The surface this binder covered on its target, an archaeal methylated-DNA--[protein]-cysteine S-methyltransferase, was made largely of small residues. A strand near the target's N-terminus ran into a proline-containing turn, with a long loop and parts of two helices nearby. The binder was a helical miniprotein of 64 residues.

Target sequence: MELFAVASPLGPLALTLKGDAVTRLEFPRSPRTGATAQPTGNGPRSPAGERVTAALGAYFAAGKPPALTLRPGGTAFQQRVWEALRAIPAGETATYGELAARAGSPRAARAVGQACARNPIPVLIPCHRAVGSSGPGGWSGQPGAKKWLLAHEASGGK

Starting binder sequence: EKYPYEMNNKELYEYMKKMLKYFKDAGFSDEAIKELEEVIKNFKSMKSVVRFWYIVNKYAGKIQ

Folding the sequences together gives this model.
């Protein structure tokens, strides 16, 4: 198991790898500036970790979708929701209801929202692309991060 | 305090300068520091900061 950090517009992202698969991504719950804004000495140490770091770099630089192996832990329903999220192209969104239908449970929009909230690998499993029918909805962890990610993808990373 | 995505260009420039000093103190190689200094010298926008982070991330696993 490998744990490392990636500097980003969202602050330092903490990545957990098992083998060559990403199992978790965490970002800071509050902003930090100055010397504590980026981790030092906690970079990737494996070829897989270097690939994850490069893919996130390309995503933040140019909006290029990462092509990484993800292995999120969760129930069968959660897994179907997270796979449906990954099928939404960057720059596009889907409602919770549309995702529920794609996940094989068309009446389960509320449960889809719960599965999005429990996403262990945000950014890479793009729960920010799931929106409410009356607006983008909330995102736990960082105010404004969802809006920024959606705008970043809509502009093609510009 | 702000997340980097909340910063304007002036704040982003100052952020990079603070981070460069921190990375010098943390023992990043002369090669890494030179690359980061070039990004700061050519600063234009958030895109420059993303380039800065790319370099930081590239060298962060190589600190002794």
């Amino acid at each position: 198991m490998e744990l490392f950090a990636v500097a980003s517009p969202l602050g330092p992202l903490a990545l957990t790898l098992k083998g060559d698969a990403v199992t978790r991504l965490e970002f800071p719950r509050s902003p930090r500036t100055g010397a504590t804004a980026q981790p030092t000495g906690n970079g990737p140490r494996s070829p897989a970790g270097e690939r994850v770091t490069a893919a996130l770099g390309a995503y933040f630089a140019a909006g290029k979708p990462p092509a990484l192996t993800l292995r999120p832990g969760g129930t069968a329903f959660q897994q179907r929701v997270w796979e449906a999220l990954r099928a939404i192209p960057a720059g596009e969104t889907a409602t919770y209801g549309e995702l529920a239908a794609r996940a094989g449970s068309p009446r389960a929009a509320r449960a889809v929202g719960q599965a999005c909230a429990r996403n262990p690998i945000p950014v890479l499993i793009p729960c920010h692309r799931a929106v409410g029918s009356s607006g983008p909805g909330g995102w736990s962890g960082q105010p404004g991060a969802k809006k920024w990610l959606l705008a970043h993808e809509a502009s093609g990373g510009k | 305090e702000k997340y980097p995505y909340e910063m304007n260009n002036k704040e982003l420039y100052e952020y990079m300068k603070k981070m460069l000093k921190y990375f010098k103190d943390a023992g990043f190689s002369d090669e890494a520091i030179k690359e980061l200094e070039e990004v700061i010298k050519n600063f234009k926008s958030m895109k420059s900061v993303v380039r800065f982070w790319y370099i930081v991330n590239k060298y962060a696993g190589k600190i002794q």

At the start, the binder's N-terminal loop lay across the target's Pro9 turn, its first helix met the long loop around Gln38, and its third helix rested on the strand at Ala7. Each mutant was made from the best design so far, called the template, and compared with it. All structures and binding effects here were computed, and it would take experiments to confirm them.

Predicted binding was impaired when the binder's tyrosine 5 was mutated to methionine. In the N-terminal loop, Tyr5 had nestled among the target's Pro9, Leu10, Gly144, Ala145 and Trp148. It had also made a backbone-to-backbone hydrogen bond with Pro9, and further hydrogen bonds to Gln142 and the backbone of Pro143 and Ala145. The mutant could not be placed reliably on the target. Methionine is hydrophobic too, but a flexible chain was probably a poor substitute for a flat ring.

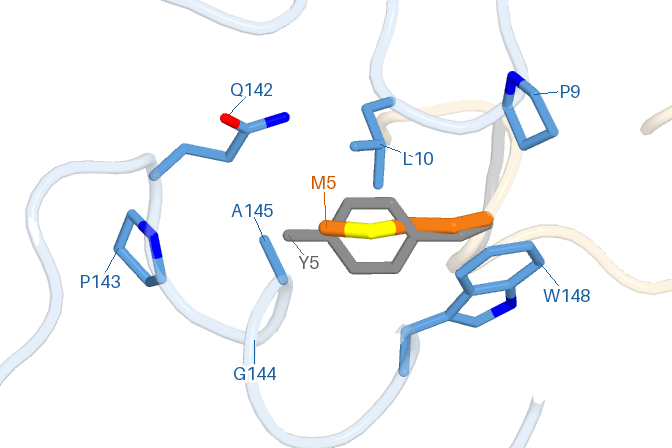
Tyrosine 5 to methionine, with the old side chain in gray, the new one in orange, and target residues including Pro9, Leu10 and Trp148 in blue. Each close-up shows one of several predicted models, with close polar atoms joined by dashes; some don't hold up in repeat predictions, and the text doesn't count them.

With tyrosine 3 changed to serine, computed binding fell sharply. Tyr3, in the same binder loop, had lain against the target's Ser30, Pro31 and Gln142 and hydrogen-bonded to the backbone of Pro28, Arg29 and Ser30. No dependable bound structure emerged for the mutant. Serine keeps a hydroxyl, but it presumably lacked the reach and surface to bridge these two target loops.

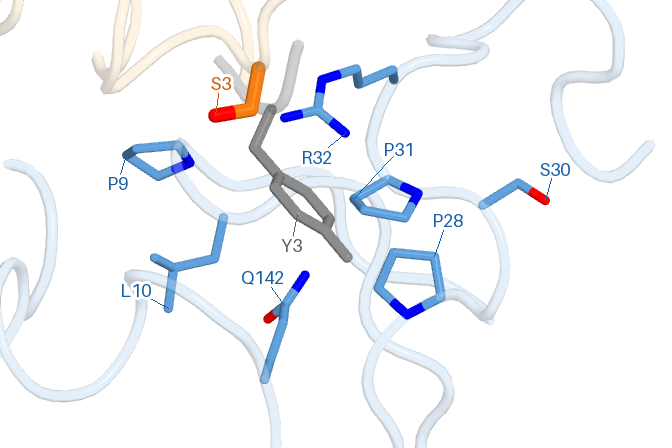
Tyrosine 3 to serine, near the target's Pro28, Ser30, Pro31 and Gln142.

The next mutation, asparagine 57 to arginine in the binder's third helix, greatly diminished modelled binding. Asn57 had fitted against the target's Val6, Ala7 and Thr53 while hydrogen-bonding to the backbone of Ala7. The mutant's position on the target was uncertain, but a long, charged side chain would plausibly be hard to accommodate where a short amide had met the strand.

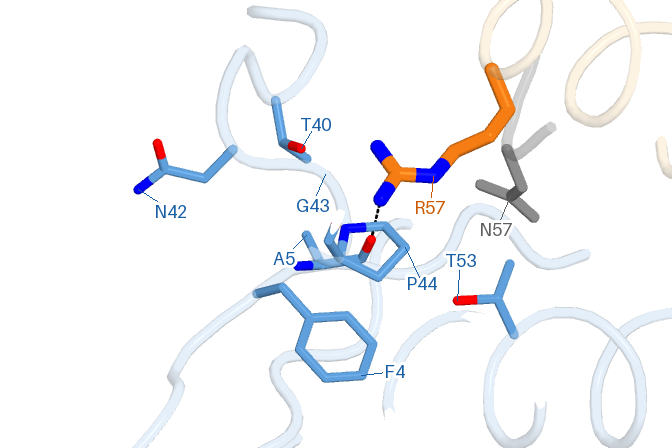
Asparagine 57 to arginine, with the target's Ala5, Thr40, Gly43 and Thr53.

The predicted affinity of the asparagine 57 to methionine mutant sank below the template's. It too gave no trustworthy arrangement of the complex. Methionine is uncharged and did less harm than arginine, but its side chain cannot reproduce an amide's hydrogen bonding, which suggested that the link to the target's Ala7 backbone mattered.

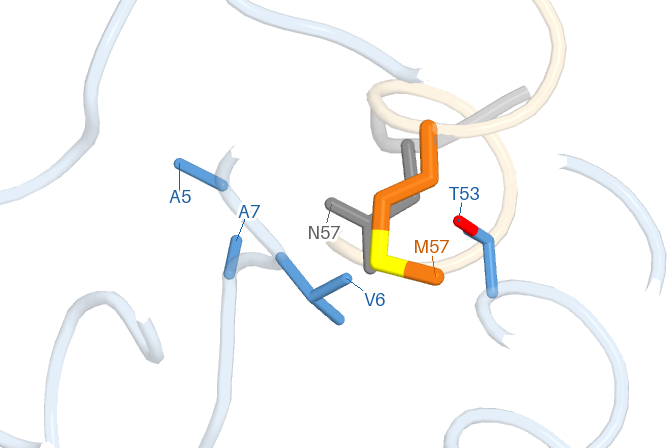
Asparagine 57 to methionine, overlaid on the template's pose beside the target's Val6, Ala7 and Thr53.

Carrying tyrosine 5 to phenylalanine, the binder was expected to attach about as firmly as before. Phe5 kept the backbone bond to the target's Pro9 and the packing around Leu10, Ala145 and Trp148. The hydrogen bonds to Gln142, Pro143 and Ala145 disappeared, as did those from binder Tyr3 to target Pro28 and Arg29. Since phenylalanine is tyrosine without its hydroxyl, the ring appeared to be doing most of the work. The template kept its tyrosine.

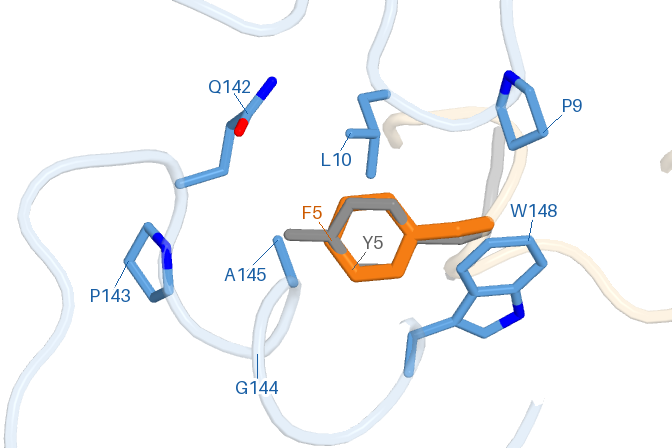
Tyrosine 5 to phenylalanine, among the target's Pro9, Gln142, Ala145 and Trp148.

Modelled binding was severely impaired by proline 4 to histidine. Pro4 had sat between the binder loop's two tyrosines, touching the target's Pro9, and without it no convincing complex was obtained. Proline restricts the backbone, so it may have held both neighboring rings in position, although the bulk and polarity of histidine could also have been to blame.

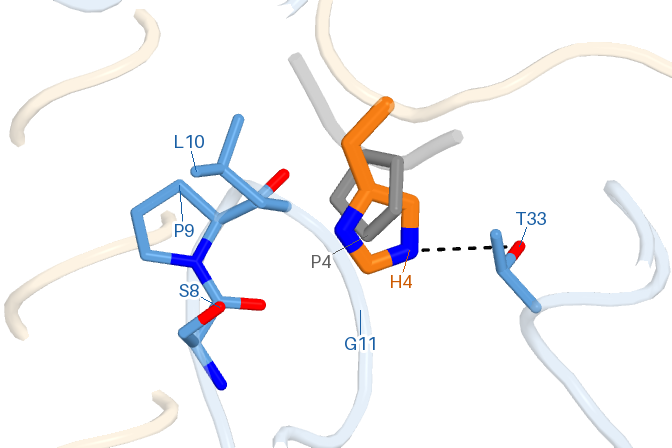
Proline 4 to histidine, beside the target's Ser8, Pro9 and Leu10.

With phenylalanine 23 changed to tyrosine in the binder's first helix, predicted binding rose. Phe23 had rested on the target's Gln38, whereas Tyr23 only grazed Ala37 and Gln38, and binder Met19 lost its own contact with Gln38. These contacts did not explain the gain, though a hydroxyl may suit the edge of a partly polar loop. This mutant became the template.

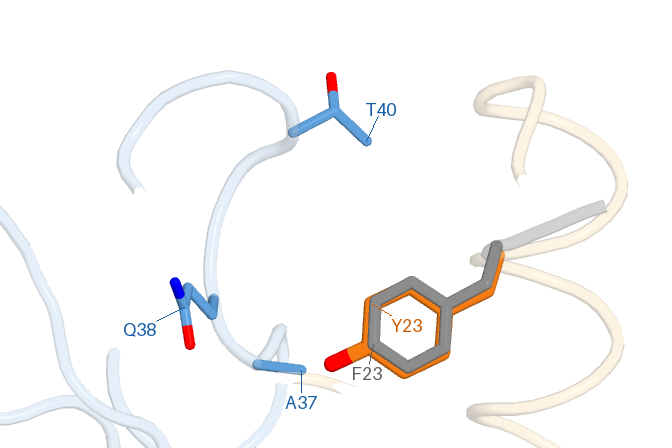
Phenylalanine 23 to tyrosine, near the target's Ala37, Gln38 and Thr40.

Tyrosine 5 to phenylalanine was then examined on the new template, and computed binding was essentially unaffected. The ring again lay among the target's Pro9, Leu10, Gly144, Ala145 and Trp148, and the backbone bond to Pro9 survived. Losing the hydrogen bonds to Gln142 and Ala145 cost little, which supported the idea that the hydroxyl was optional. The mutation was not carried forward.

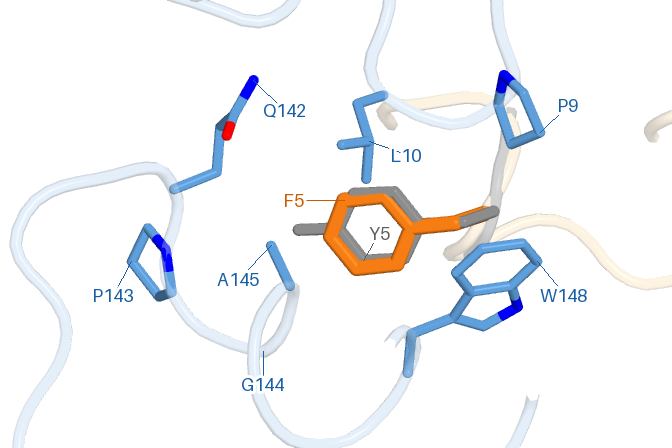
Tyrosine 5 to phenylalanine in the Tyr23 template, with the target's Pro9, Leu10, Gln142 and Trp148.

The modelled affinity of the lysine 2 to methionine mutant stayed roughly level with the template's. In the binder's N-terminal loop, Lys2 had only brushed the target's Pro31, and Met2 made similarly faint contact with Pro31 and Ala35. Binder Tyr23 settled against target Gln38, without evident benefit. There seemed to be little at position 2 for a hydrophobic side chain to grip, and lysine stayed.

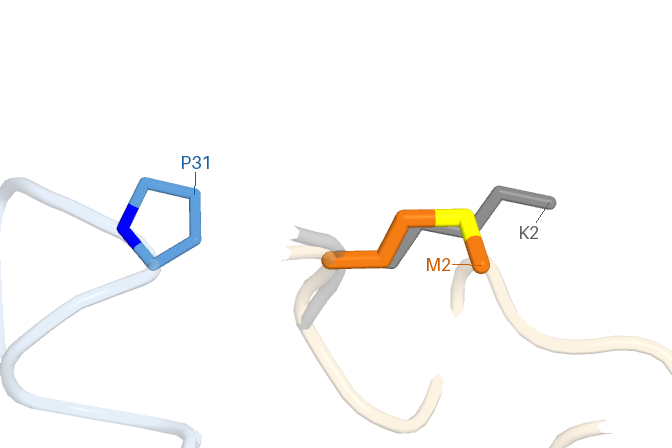
Lysine 2 to methionine, next to the target's Pro31.

With asparagine 57 mutated to leucine, the binder was predicted to hold on less firmly. Leu57 just reached the target's Thr53, giving up the packing against Val6 and Ala7 and the hydrogen bond to the strand. Elsewhere, binder Lys47 and Val50 gained contacts with target Ala61 and Pro9, respectively, while binder Tyr5 lost its hydrogen bonds to Gln142 and Ala145. Leucine is close to asparagine in size, so the result pointed toward a need for the polar amide.

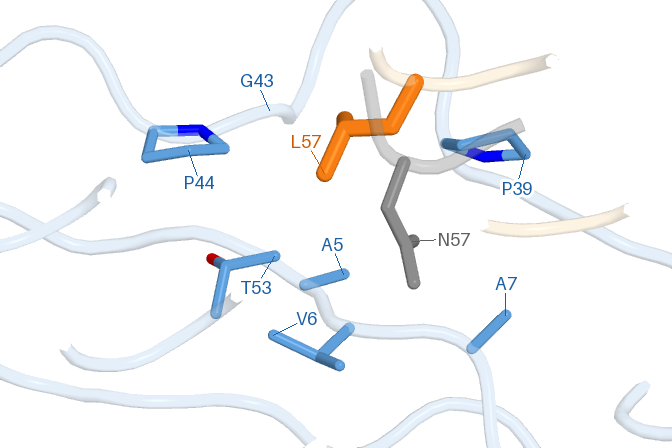
Asparagine 57 to leucine, with the target's Val6, Ala7 and Thr53.

Computed binding was impaired under tyrosine 5 to glutamine. The template's ring had spanned the target's Pro9 turn and the helix bearing Trp148, while the mutant had no well-defined placement. Glutamine offers hydrogen bonds but no aromatic face. Taken with methionine and phenylalanine, it suggested that neither polarity nor hydrophobicity alone could replace the ring.

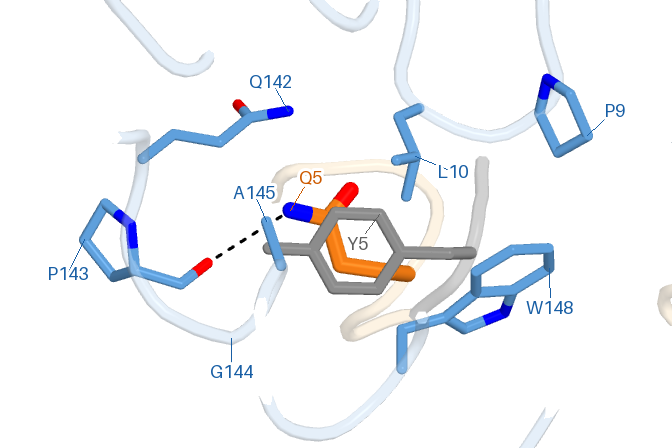
Tyrosine 5 to glutamine, among the target's Pro9, Leu10, Ala145 and Trp148.

With tyrosine 3 changed to aspartate, predicted binding dropped steeply. In this template, Tyr3 had contacted the target's Ser30, Pro31 and Gln142 and hydrogen-bonded to the Ser30 backbone. The mutant's contacts could not be assigned with confidence. Aspartate and serine are both short and polar, so loss of the large ring was a simpler explanation for the two results than charge.

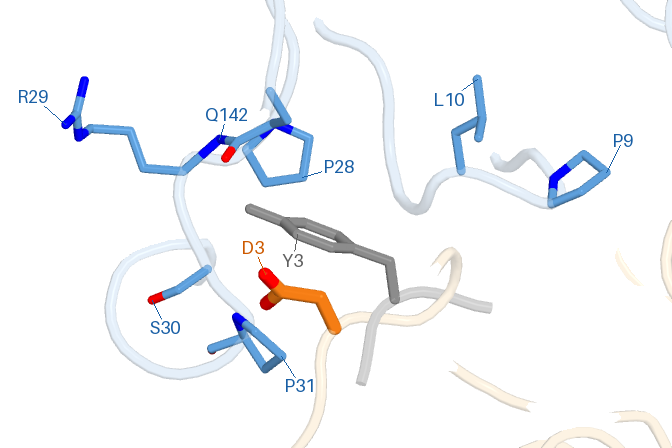
Tyrosine 3 to aspartate, near the target's Ser30, Pro31 and Gln142.

Glycine 61 to histidine, toward the end of the binder's third helix, left modelled binding about the same. Gly61 had scarcely met the target's Gly43. His61 leaned against that residue, and binder Tyr22 picked up a contact with target Thr40. Extra contact at the rim apparently added little, and the template retained glycine.

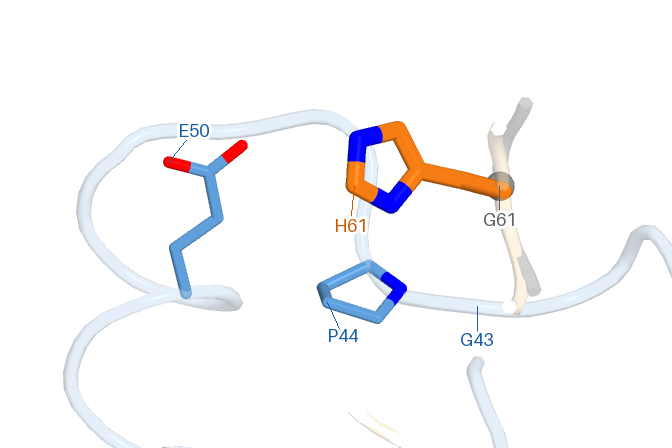
Glycine 61 to histidine, beside the target's Gly43, Pro44 and Glu50.

The expected affinity of the asparagine 57 to aspartate mutant fell below the template's. Where Asn57 had sat against the target's Val6, Ala7 and Thr53, the mutant yielded no reliable interface. Aspartate has nearly the same shape, but it is negatively charged and its side chain cannot normally donate a hydrogen bond. Either difference could have spoiled the pairing with the Ala7 backbone.

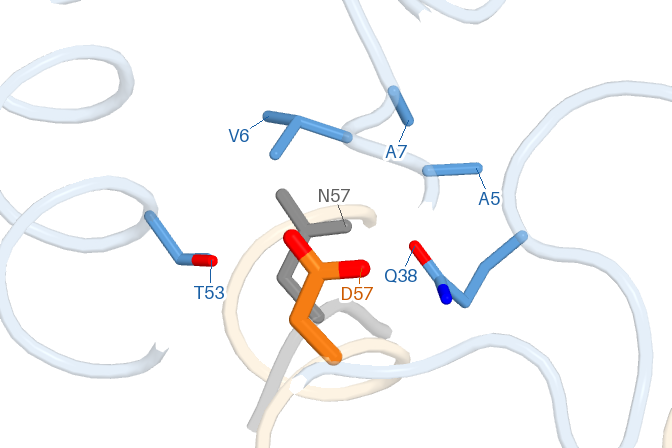
Asparagine 57 to aspartate, with the target's Val6, Ala7, Gln38 and Thr53.

Carrying glutamate 1 to arginine, the binder was predicted to attach much more firmly. At the tip of the N-terminal loop, Glu1 had lain against the target's Pro31, while Arg1 only skimmed Pro31 and Arg32. The new contacts appeared in the binder's first helix, where Met19 met target Gln38, Tyr22 met Thr40, and Tyr23 formed a hydrogen bond to Gln38.

Reversing the charge may have let the binder settle differently, but the local contacts did not account for so large a gain, and the nearby target Arg32 carried the same charge as the new side chain. This mutant, with both Arg1 and Tyr23, became the template.

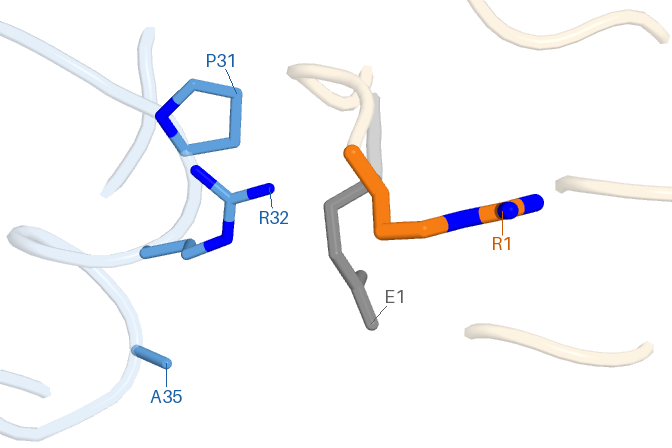
Glutamate 1 to arginine, near the target's Pro31, Arg32 and Ala35.

Predicted binding was preserved under tyrosine 54 to isoleucine. Tyr54, in the binder's third helix, had made no consistent contact with the target, and Ile54 reached the target's Gly57. That added contact brought no clear advantage, suggesting a peripheral position, and the mutation was not kept.

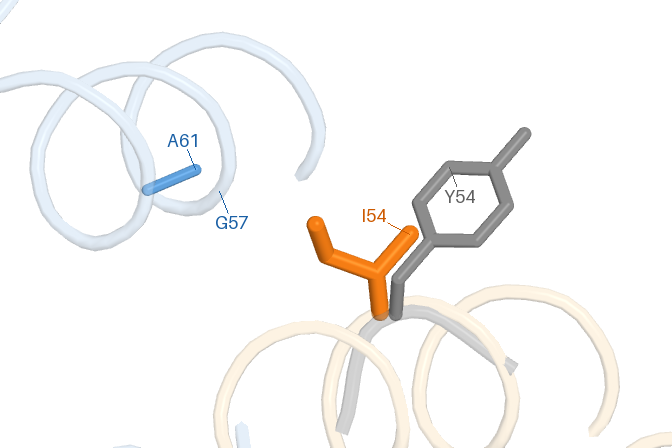
Tyrosine 54 to isoleucine, with the target's Gly57 and Ala61.

With tryptophan 53 changed to leucine in the binder's third helix, computed binding rose. Leu53 covered the same target residues as the tryptophan had, namely Ala7, Ser8 and Pro9. Meanwhile, binder Tyr3 left the target's Pro31 and Gln142, lost its hydrogen bond to Pro28, and came to lie on Leu10, Gly11 and Pro12. The smaller side chain may have fitted the turn better and allowed the binder's loop to close around it. The mutation was kept.

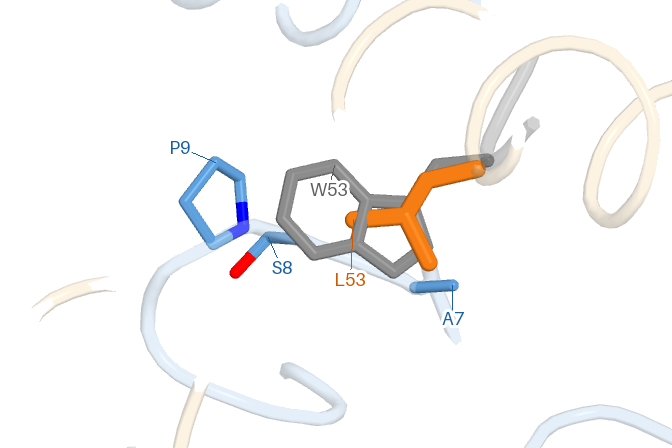
Tryptophan 53 to leucine, against the target's Ala7, Ser8 and Pro9.

The best design overall combined glutamate 1 to arginine, phenylalanine 23 to tyrosine and tryptophan 53 to leucine. Its predicted binding was far better than the starting design's, and its interface was modelled with confidence.

Final binder sequence: RKYPYEMNNKELYEYMKKMLKYYKDAGFSDEAIKELEEVIKNFKSMKSVVRFLYIVNKYAGKIQ

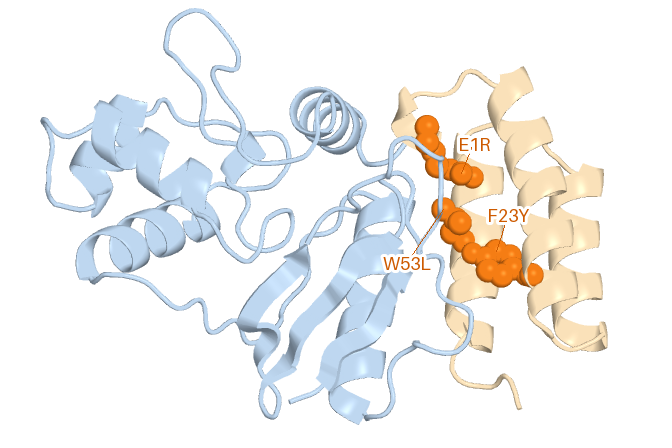
The whole final complex, with the target in pale blue, the binder in pale orange, and the binder's Arg1, Tyr23 and Leu53 side chains as orange spheres.

Against this target, the predictions favored a binder that enclosed the Pro9 turn. In the binder's N-terminal loop, that meant tyrosine at position 3, proline at 4 and an aromatic ring at 5, where tyrosine and phenylalanine served about equally. In the third helix, they favored leucine over tryptophan at 53 and asparagine at 57, whose small, neutral amide seemed suited to the target's Ala7 backbone. Binder Val50 also sat against the target's Phe60 and Ala61, although it was never varied.

Along the target's Gln38 and Thr40, the binder's Met19, Tyr22 and Tyr23 formed another patch, with tyrosine preferred to phenylalanine at 23. Arginine was strongly preferred to glutamate at position 1, for reasons the structures left open, while the mutations at 2, 54 and 61 made little difference. The predictions argued against short polar residues at 3, histidine at 4, flexible nonaromatic side chains at 5, and charged or hydrophobic replacements for the asparagine at 57.